Scientist: What is the target?

Colleague: It is a polymerase beta nucleotidyltransferase domain-containing protein from Bacteroidales, possibly just one domain of it. The binder is a nanobody.

Scientist: Here is the target sequence: MYGLSDTVITDICSVFRSFPNIDKVLIFGSRAKGTYSEGSDIDLAAVGENITFNQLMDINIQIEDLGLLYKVDVVDYNKNVGTPIGEHIDRVGLLFYEKQ

And here is the starting nanobody, numbered sequentially along its chain: QVQLQESGGGLVQAGGSLRLSCTASGRTFSIRLMGWFRQAPGKDREFVAAILWSRGTTDNAGSVKGRFTISRDNAKNTVYLQMNSLKPEDTAVYYCAAYARSGRGTGIKYDYWGQGTQVTVSS

Structure prediction before any mutation:
Amino acid sequence: MYGLSDTVITDICSVFRSFPNIDKVLIFGSRAKGTYSEGSDIDLAAVGENITFNQLMDINIQIEDLGLLYKVDVVDYNKNVGTPIGEHIDRVGLLFYEKQ
Amino acid sequence: QVQLQESGGGLVQAGGSLRLSCTASGRTFSIRLMGWFRQAPGKDREFVAAILWSRGTTDNAGSVKGRFTISRDNAKNTVYLQMNSLKPEDTAVYYCAAYARSGRGTGIKYDYWGQGTQVTVSS
Repeated sequence: MYGLSDTVITDICSVFRSFPNIDKVLIFGSRAKGTYSEGSDIDLAAVGENITFNQLMDINIQIEDLGLLYKVDVVDYNKNVGTPIGEHIDRVGLLFYEKQ
Repeated sequence: QVQLQESGGGLVQAGGSLRLSCTASGRTFSIRLMGWFRQAPGKDREFVAAILWSRGTTDNAGSVKGRFTISRDNAKNTVYLQMNSLKPEDTAVYYCAAYARSGRGTGIKYDYWGQGTQVTVSS
């Protein structure tokens, strides 16, 4: 899905499960549009209440510790509403993770 | 473990620029995040900017957004703070800090601190 193995998706989702204020995560960029190449980045937008800078950096560090072969970028959706990035997410974003 | 050395502070006129440097030594492979903090006389230490070491993602405090830029040179184990359009209220001791723990999911707590470098902005 999105050109990613189930293992890659599961590992990334496990990081988000440790942050209960994150309700869902959207994938955007080339992998959501279907225009990706083999080495394309994984662009993610976290949707949740009161996501702090420290929390966002902690998420990025935990994903880095997974040792994936992909560059994964996680942004705060709410901070990007009404910007070009936010409009892109609104247009092409697909569900990647949802809190249970 | 990790030692941090700041440099580049000094006296500058309002509207001027300075570039601070912070060089890390020791177990630098463990560094995940580096940042700058500052403390003015009689005030609490405040966050200025941080950079994610592996990817270069940055954030700045609102009070310096658009004026200060954090960057890094991984080959030199150095982070920089480019300070433009300096104001007298930017006068402070600037501290470099590093986070070197594996991710926990409970927040970032900086483990290592430099001794600080004085920046004085005259009107």

Which site are we considering?

Colleague: A mostly helical surface, running from the target's Phe53 to Leu66, with Lys71, Val72, Asp73 and Lys79 as well. The structures and binding changes all come from a computer model that assesses predicted interfaces, so nothing here is measured. Each step is compared with the working design, the best one so far.

Scientist: What does G105R do, in CDR3?

Colleague: It is predicted to be neutral. Arginine adds length and positive charge, but the model cannot place the nanobody reliably with or without it. The starting sequence remains the working design.

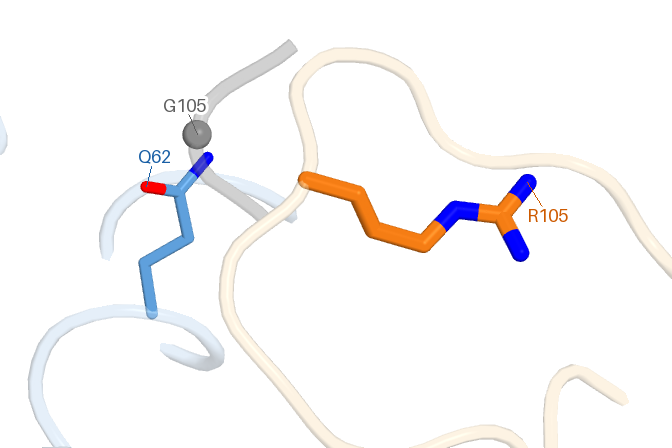
G105R near the target's Gln62, with the old binder overlaid on the new pose; in close-ups the old side chain is gray, the new one orange and target residues blue. Only one of the repeated predictions is pictured each time, with dashes for its possible hydrogen bonds; the description keeps to bonds found in a majority of the models.

Scientist: And D59Y, in CDR2?

Colleague: The ranking is about the same. Exchanging an acid for an aromatic ring leaves the binding position uncertain, so there are no dependable contacts to compare. Asp59 stays.

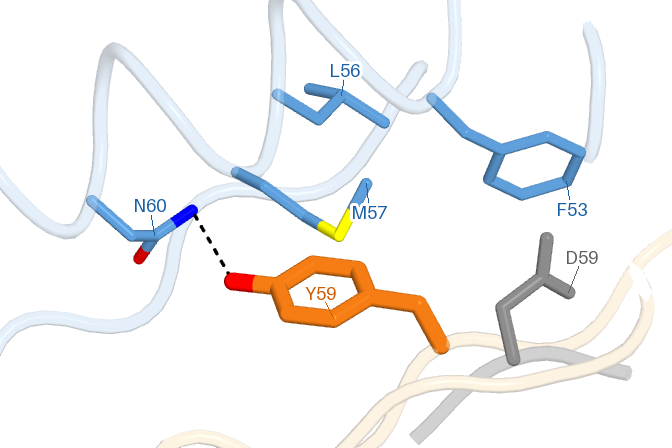
D59Y with the target's Phe53, Leu56, Met57 and Asn60.

Scientist: How about I108S, in CDR3?

Colleague: That ranks lower. Serine removes hydrophobic surface that the loop might use, but neither version has a settled pose, so contacts cannot explain the result. Ile108 is kept.

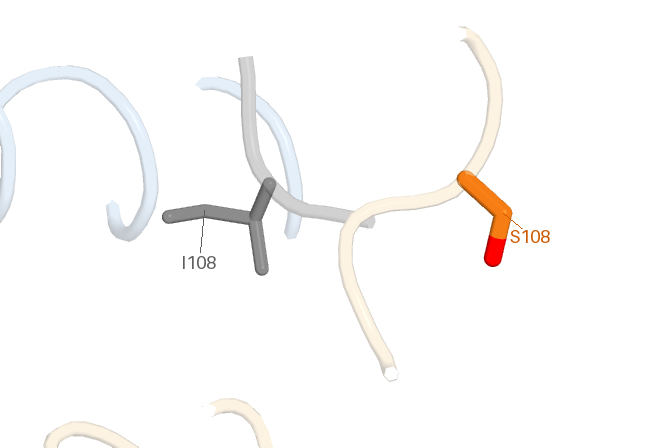
I108S, with the old binder overlaid on the new pose and no target residue near enough to draw.

Scientist: What about R55L/Y99H, in CDR2 and CDR3 respectively?

Colleague: The modelled interface improves, and a well-defined pose emerges. The binder's Leu55 lies against the target's Lys71 and Asp73, while His99 only grazes the target's Ile61. Leucine can rest on the hydrocarbon stem of a lysine, whose positive charge might have repelled arginine. That is plausible, but the substitutions arrive together and neither can take the credit alone. Both enter the working design.

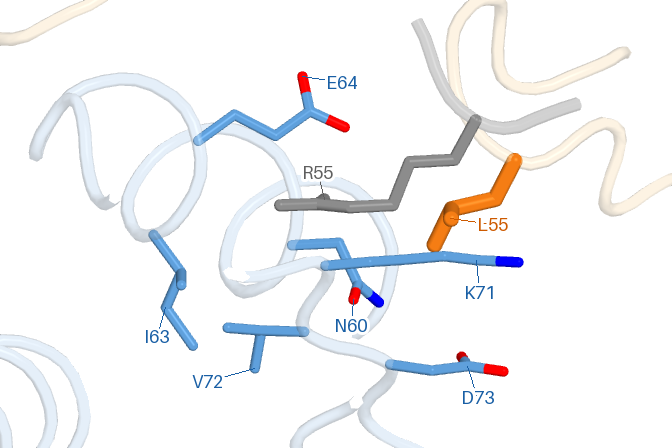
R55L with the target's Asn60, Ile63, Glu64, Lys71, Val72 and Asp73.

Scientist: What happens with L33F/L55N, in CDR1 and CDR2?

Colleague: Predicted binding is weaker, and the pose becomes uncertain again. The binder's Leu33 had been against the target's Met57, and Leu55 against Lys71 and Asp73. Phenylalanine may crowd the first contact, or polar asparagine may serve the second poorly. This step cannot separate them, and both leucines stay.

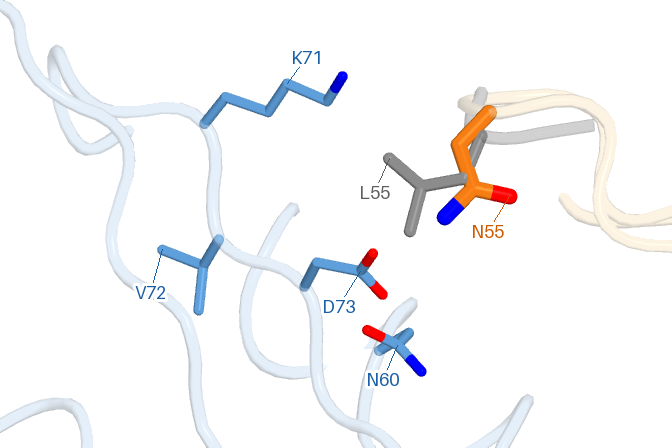
L55N with the target's Asn60, Lys71, Val72 and Asp73, the variant overlaid on the earlier design's pose.

Scientist: How does G103H fare, in CDR3?

Colleague: There is no appreciable predicted change. The binder's Gly103 makes a backbone hydrogen bond to the target's Asp65, whereas histidine has no persistent contact. That bond therefore seems dispensable, although nothing is gained and glycine is retained.

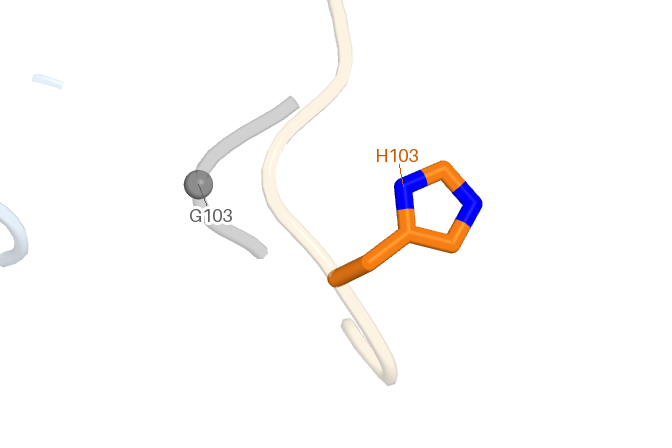
G103H, with the old binder overlaid on the new pose and no target residue within drawing range.

Scientist: And L52Q/G107Y, in CDR2 and CDR3?

Colleague: A large predicted loss, with no reliable pose left. The binder's Leu52 had nestled against the target's Met57, Asn60 and Ile61, and Gly107 had hydrogen bonded through its backbone to the target's Asp58. Glutamine brings a polar amide to a largely hydrophobic patch, and tyrosine adds bulk where the main chain comes close. Either could be responsible, and neither is kept.

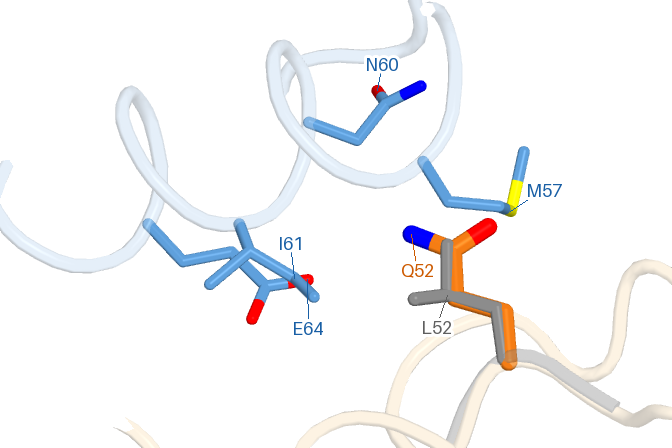
L52Q with the target's Met57, Asn60, Ile61 and Glu64, the variant overlaid on the earlier design's pose.

Scientist: What does G103Y do?

Colleague: It is predicted to be neutral. Like histidine, tyrosine gives up the backbone bond to the target's Asp65 and finds no lasting partner. This position appears to have room for a ring but no use for one, so the working design is unchanged.

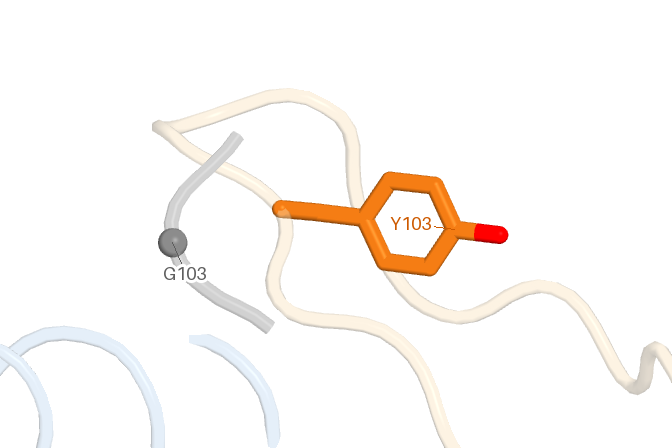
G103Y, with the old binder overlaid on the new pose and no target residue close enough to show.

Scientist: What about G107D?

Colleague: It ranks far lower, and the model no longer settles on a pose. Where glycine offered its backbone to the target's Asp58, aspartate would put one negative charge near another. Simply having a side chain may also crowd the contact or strain the loop. Gly107 stays.

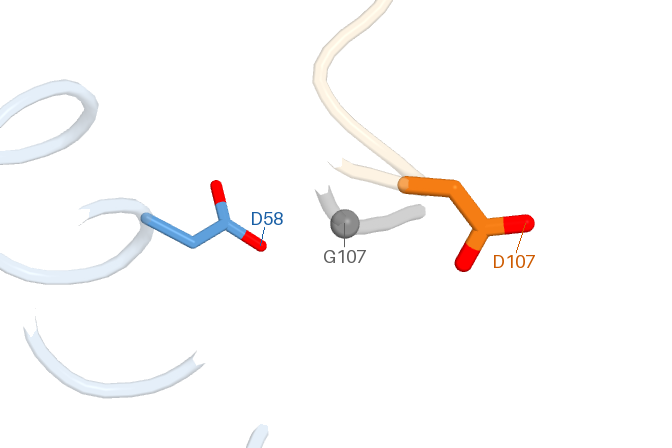
G107D with the target's Asp58, the variant overlaid on the earlier design's pose.

Scientist: How does A50N do, in CDR2?

Colleague: The modelled interface deteriorates sharply. The binder's Ala50 sits against the target's Phe53, and with asparagine the placement becomes unreliable. A methyl group suits the surface of that ring, while a larger, polar amide probably fits badly. Alanine is retained.

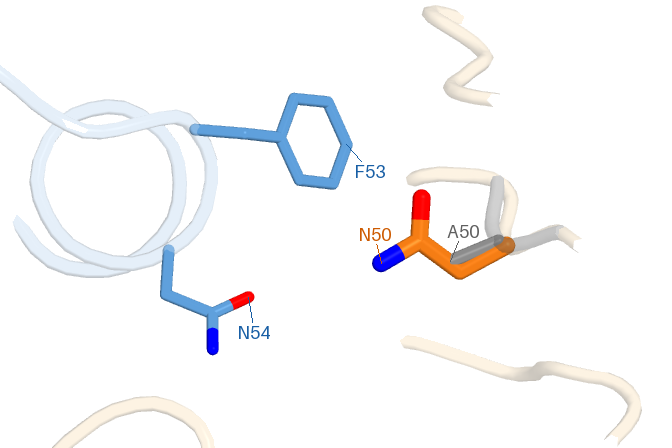
A50N with the target's Phe53 and Asn54, the variant overlaid on the earlier design's pose.

Scientist: And L52A?

Colleague: Predicted binding is weaker, and confidence in the pose is lost. Alanine is still nonpolar, but is probably too short to span the target's Met57, Asn60 and Ile61 as leucine does. This substitution comes alone, so it shows that the binder's Leu52 matters in the model, and leucine stays.

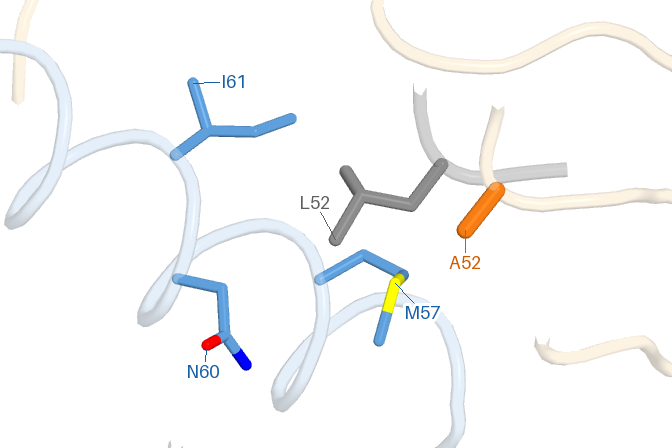
L52A with the target's Met57, Asn60 and Ile61.

Scientist: What does L55G do?

Colleague: It is predicted to be strongly deleterious. The side chain that lay against the target's Lys71 and Asp73 is gone, and so is the defined pose. Glycine may also loosen CDR2. This supports a role for Leu55 in the earlier pairs, without telling us what His99 contributes. Leucine is kept.

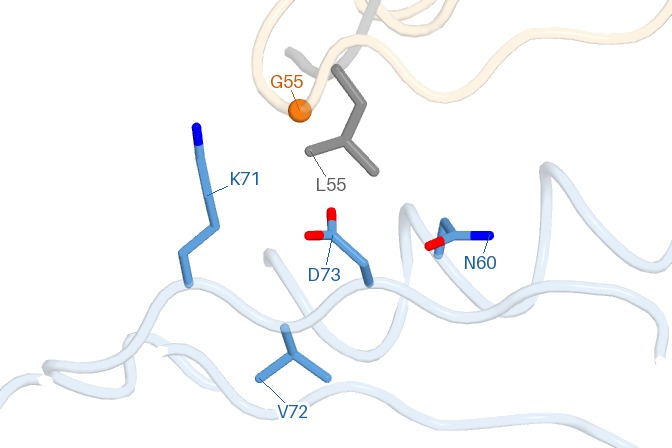
L55G with the target's Asn60, Lys71, Val72 and Asp73.

Scientist: How about D59S?

Colleague: That gives a predicted loss. In the working design, the binder's Asp59 rests against the target's Phe53, but with serine the pose is uncertain. The shorter side chain may cover less of the ring. Tyrosine's neutral result here came before there was a stable pose, so we cannot tell whether size or charge matters. Asp59 remains.

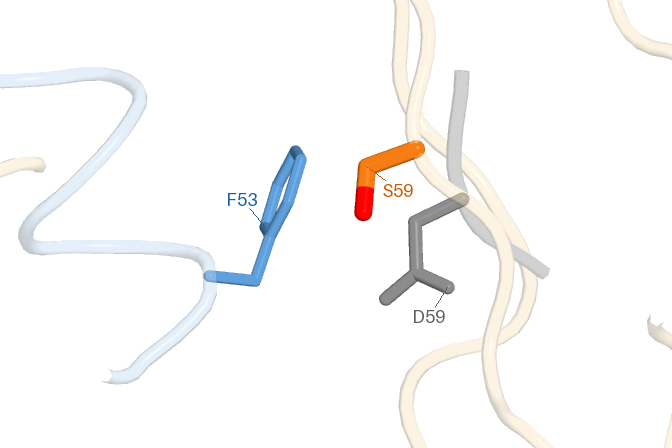
D59S with the target's Phe53.

Scientist: And W53L, in the binder's CDR2?

Colleague: The modelled interface improves greatly. Neither tryptophan nor leucine touches the target consistently, so direct contacts do not account for it. The smaller residue might let the loop present its neighbours Leu52 and Leu55 better, but that is conjecture. Leu53 joins the working design.

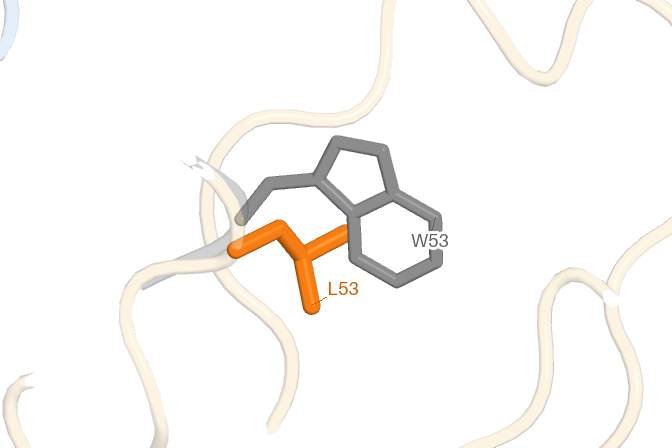
W53L, with no target residue near enough to draw.

Scientist: What happens with G107R?

Colleague: Predicted binding is much weaker. In the current working design, Gly107 only brushes the target's Asp58, and arginine does no more, despite its complementary charge. Since acidic and basic replacements both fare badly, the likelier requirement is glycine's small size or backbone freedom. Glycine stays.

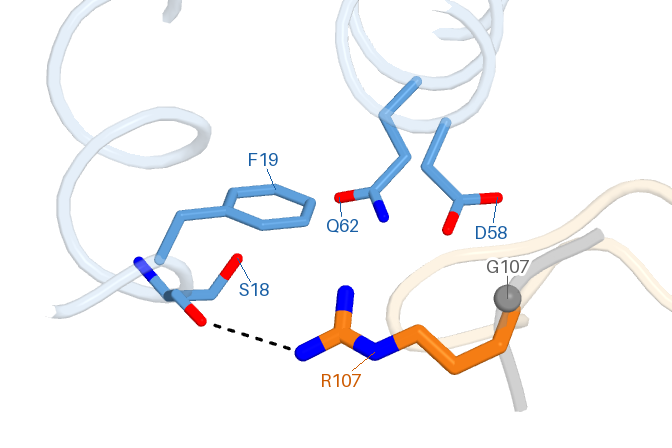
G107R with the target's Ser18, Phe19, Asp58 and Gln62.

Scientist: What about G105Q?

Colleague: It is predicted to be beneficial. The binder's residue 105 has no steady target contact before or after, but nearby Gly107 regains its backbone hydrogen bond to the target's Asp58. Glutamine may help by shaping CDR3. Arginine was neutral here in a design that lacked a reliable pose, so the two are not directly comparable. Gln105 is carried forward.

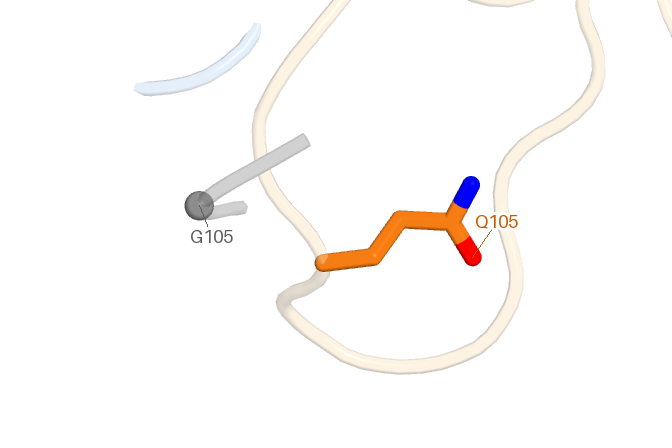
G105Q, with the old binder overlaid on the new pose and no target residue within drawing range.

Scientist: And A50L?

Colleague: It ranks far lower. Leucine still meets the target's Phe53, and the binder's Tyr110 gains a hydrogen bond to the target's Asn54. However, the binder's Leu33 loses contact with Phe53, and Ile108 with the target's Met57. The extra bulk seems to displace neighbouring contacts. Taken with asparagine, this suggests that position 50 has little room, whatever the polarity. Ala50 stays.

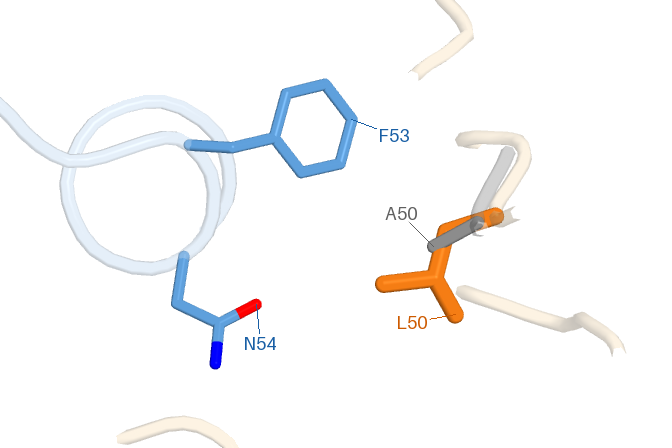
A50L with the target's Phe53 and Asn54.

Scientist: Which design comes out best overall?

Colleague: The one carrying W53L/R55L/Y99H/G105Q. It ranks far higher than the start and has a confidently predicted interface. Its sequence is: QVQLQESGGGLVQAGGSLRLSCTASGRTFSIRLMGWFRQAPGKDREFVAAILLSLGTTDNAGSVKGRFTISRDNAKNTVYLQMNSLKPEDTAVYYCAAHARSGRQTGIKYDYWGQGTQVTVSS

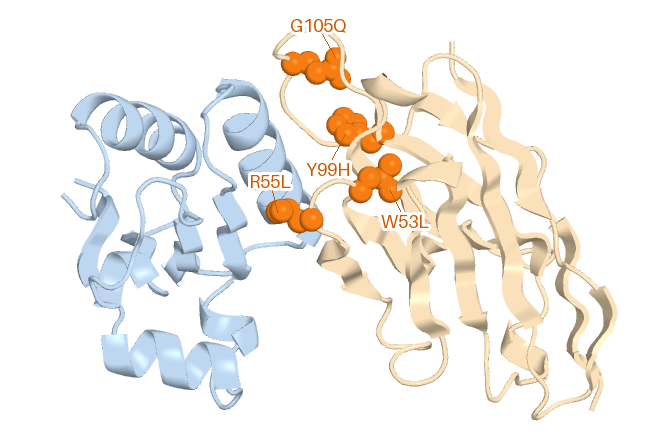
The whole final complex, with the target pale blue, the binder pale orange and side chains that differ from the start as orange spheres.

Scientist: So what does this target want from a binder?

Colleague: The predictions favor a closely fitted, largely nonpolar cover over the target's Phe53, Met57 and Ile61. On the binder, that means a small Ala50, with Leu33 and Asp59, around Phe53, and a full-length Leu52 across Met57, Asn60 and Ile61. The binder's Thr57 also meets Met57, and Ile108 lies along the target's Asn54, Met57 and Asp58. Leu55 extends the packing to the target's Asn60, Lys71 and Asp73.

The target's acids are met by basic side chains and hydrogen bond donors. The binder's Arg32 forms salt bridges with Glu64 and Asp65, and Arg101 with Asp58, while both lean on Ile61. Its Ser54 hydrogen bonds to Glu64, and Arg104 to the backbone of Asp65, though none of these four positions is varied here. The binder's Gly107 offers its backbone to Asp58.

The predictions argue against enlarging the binder's Ala50, replacing Gly107, or trimming Leu52, Leu55, Asp59 or Ile108, and rings at position 103 bring no benefit. They also favor leucine over tryptophan at the binder's position 53 and glutamine over glycine at 105, probably for the way these residues support the loops that touch the target.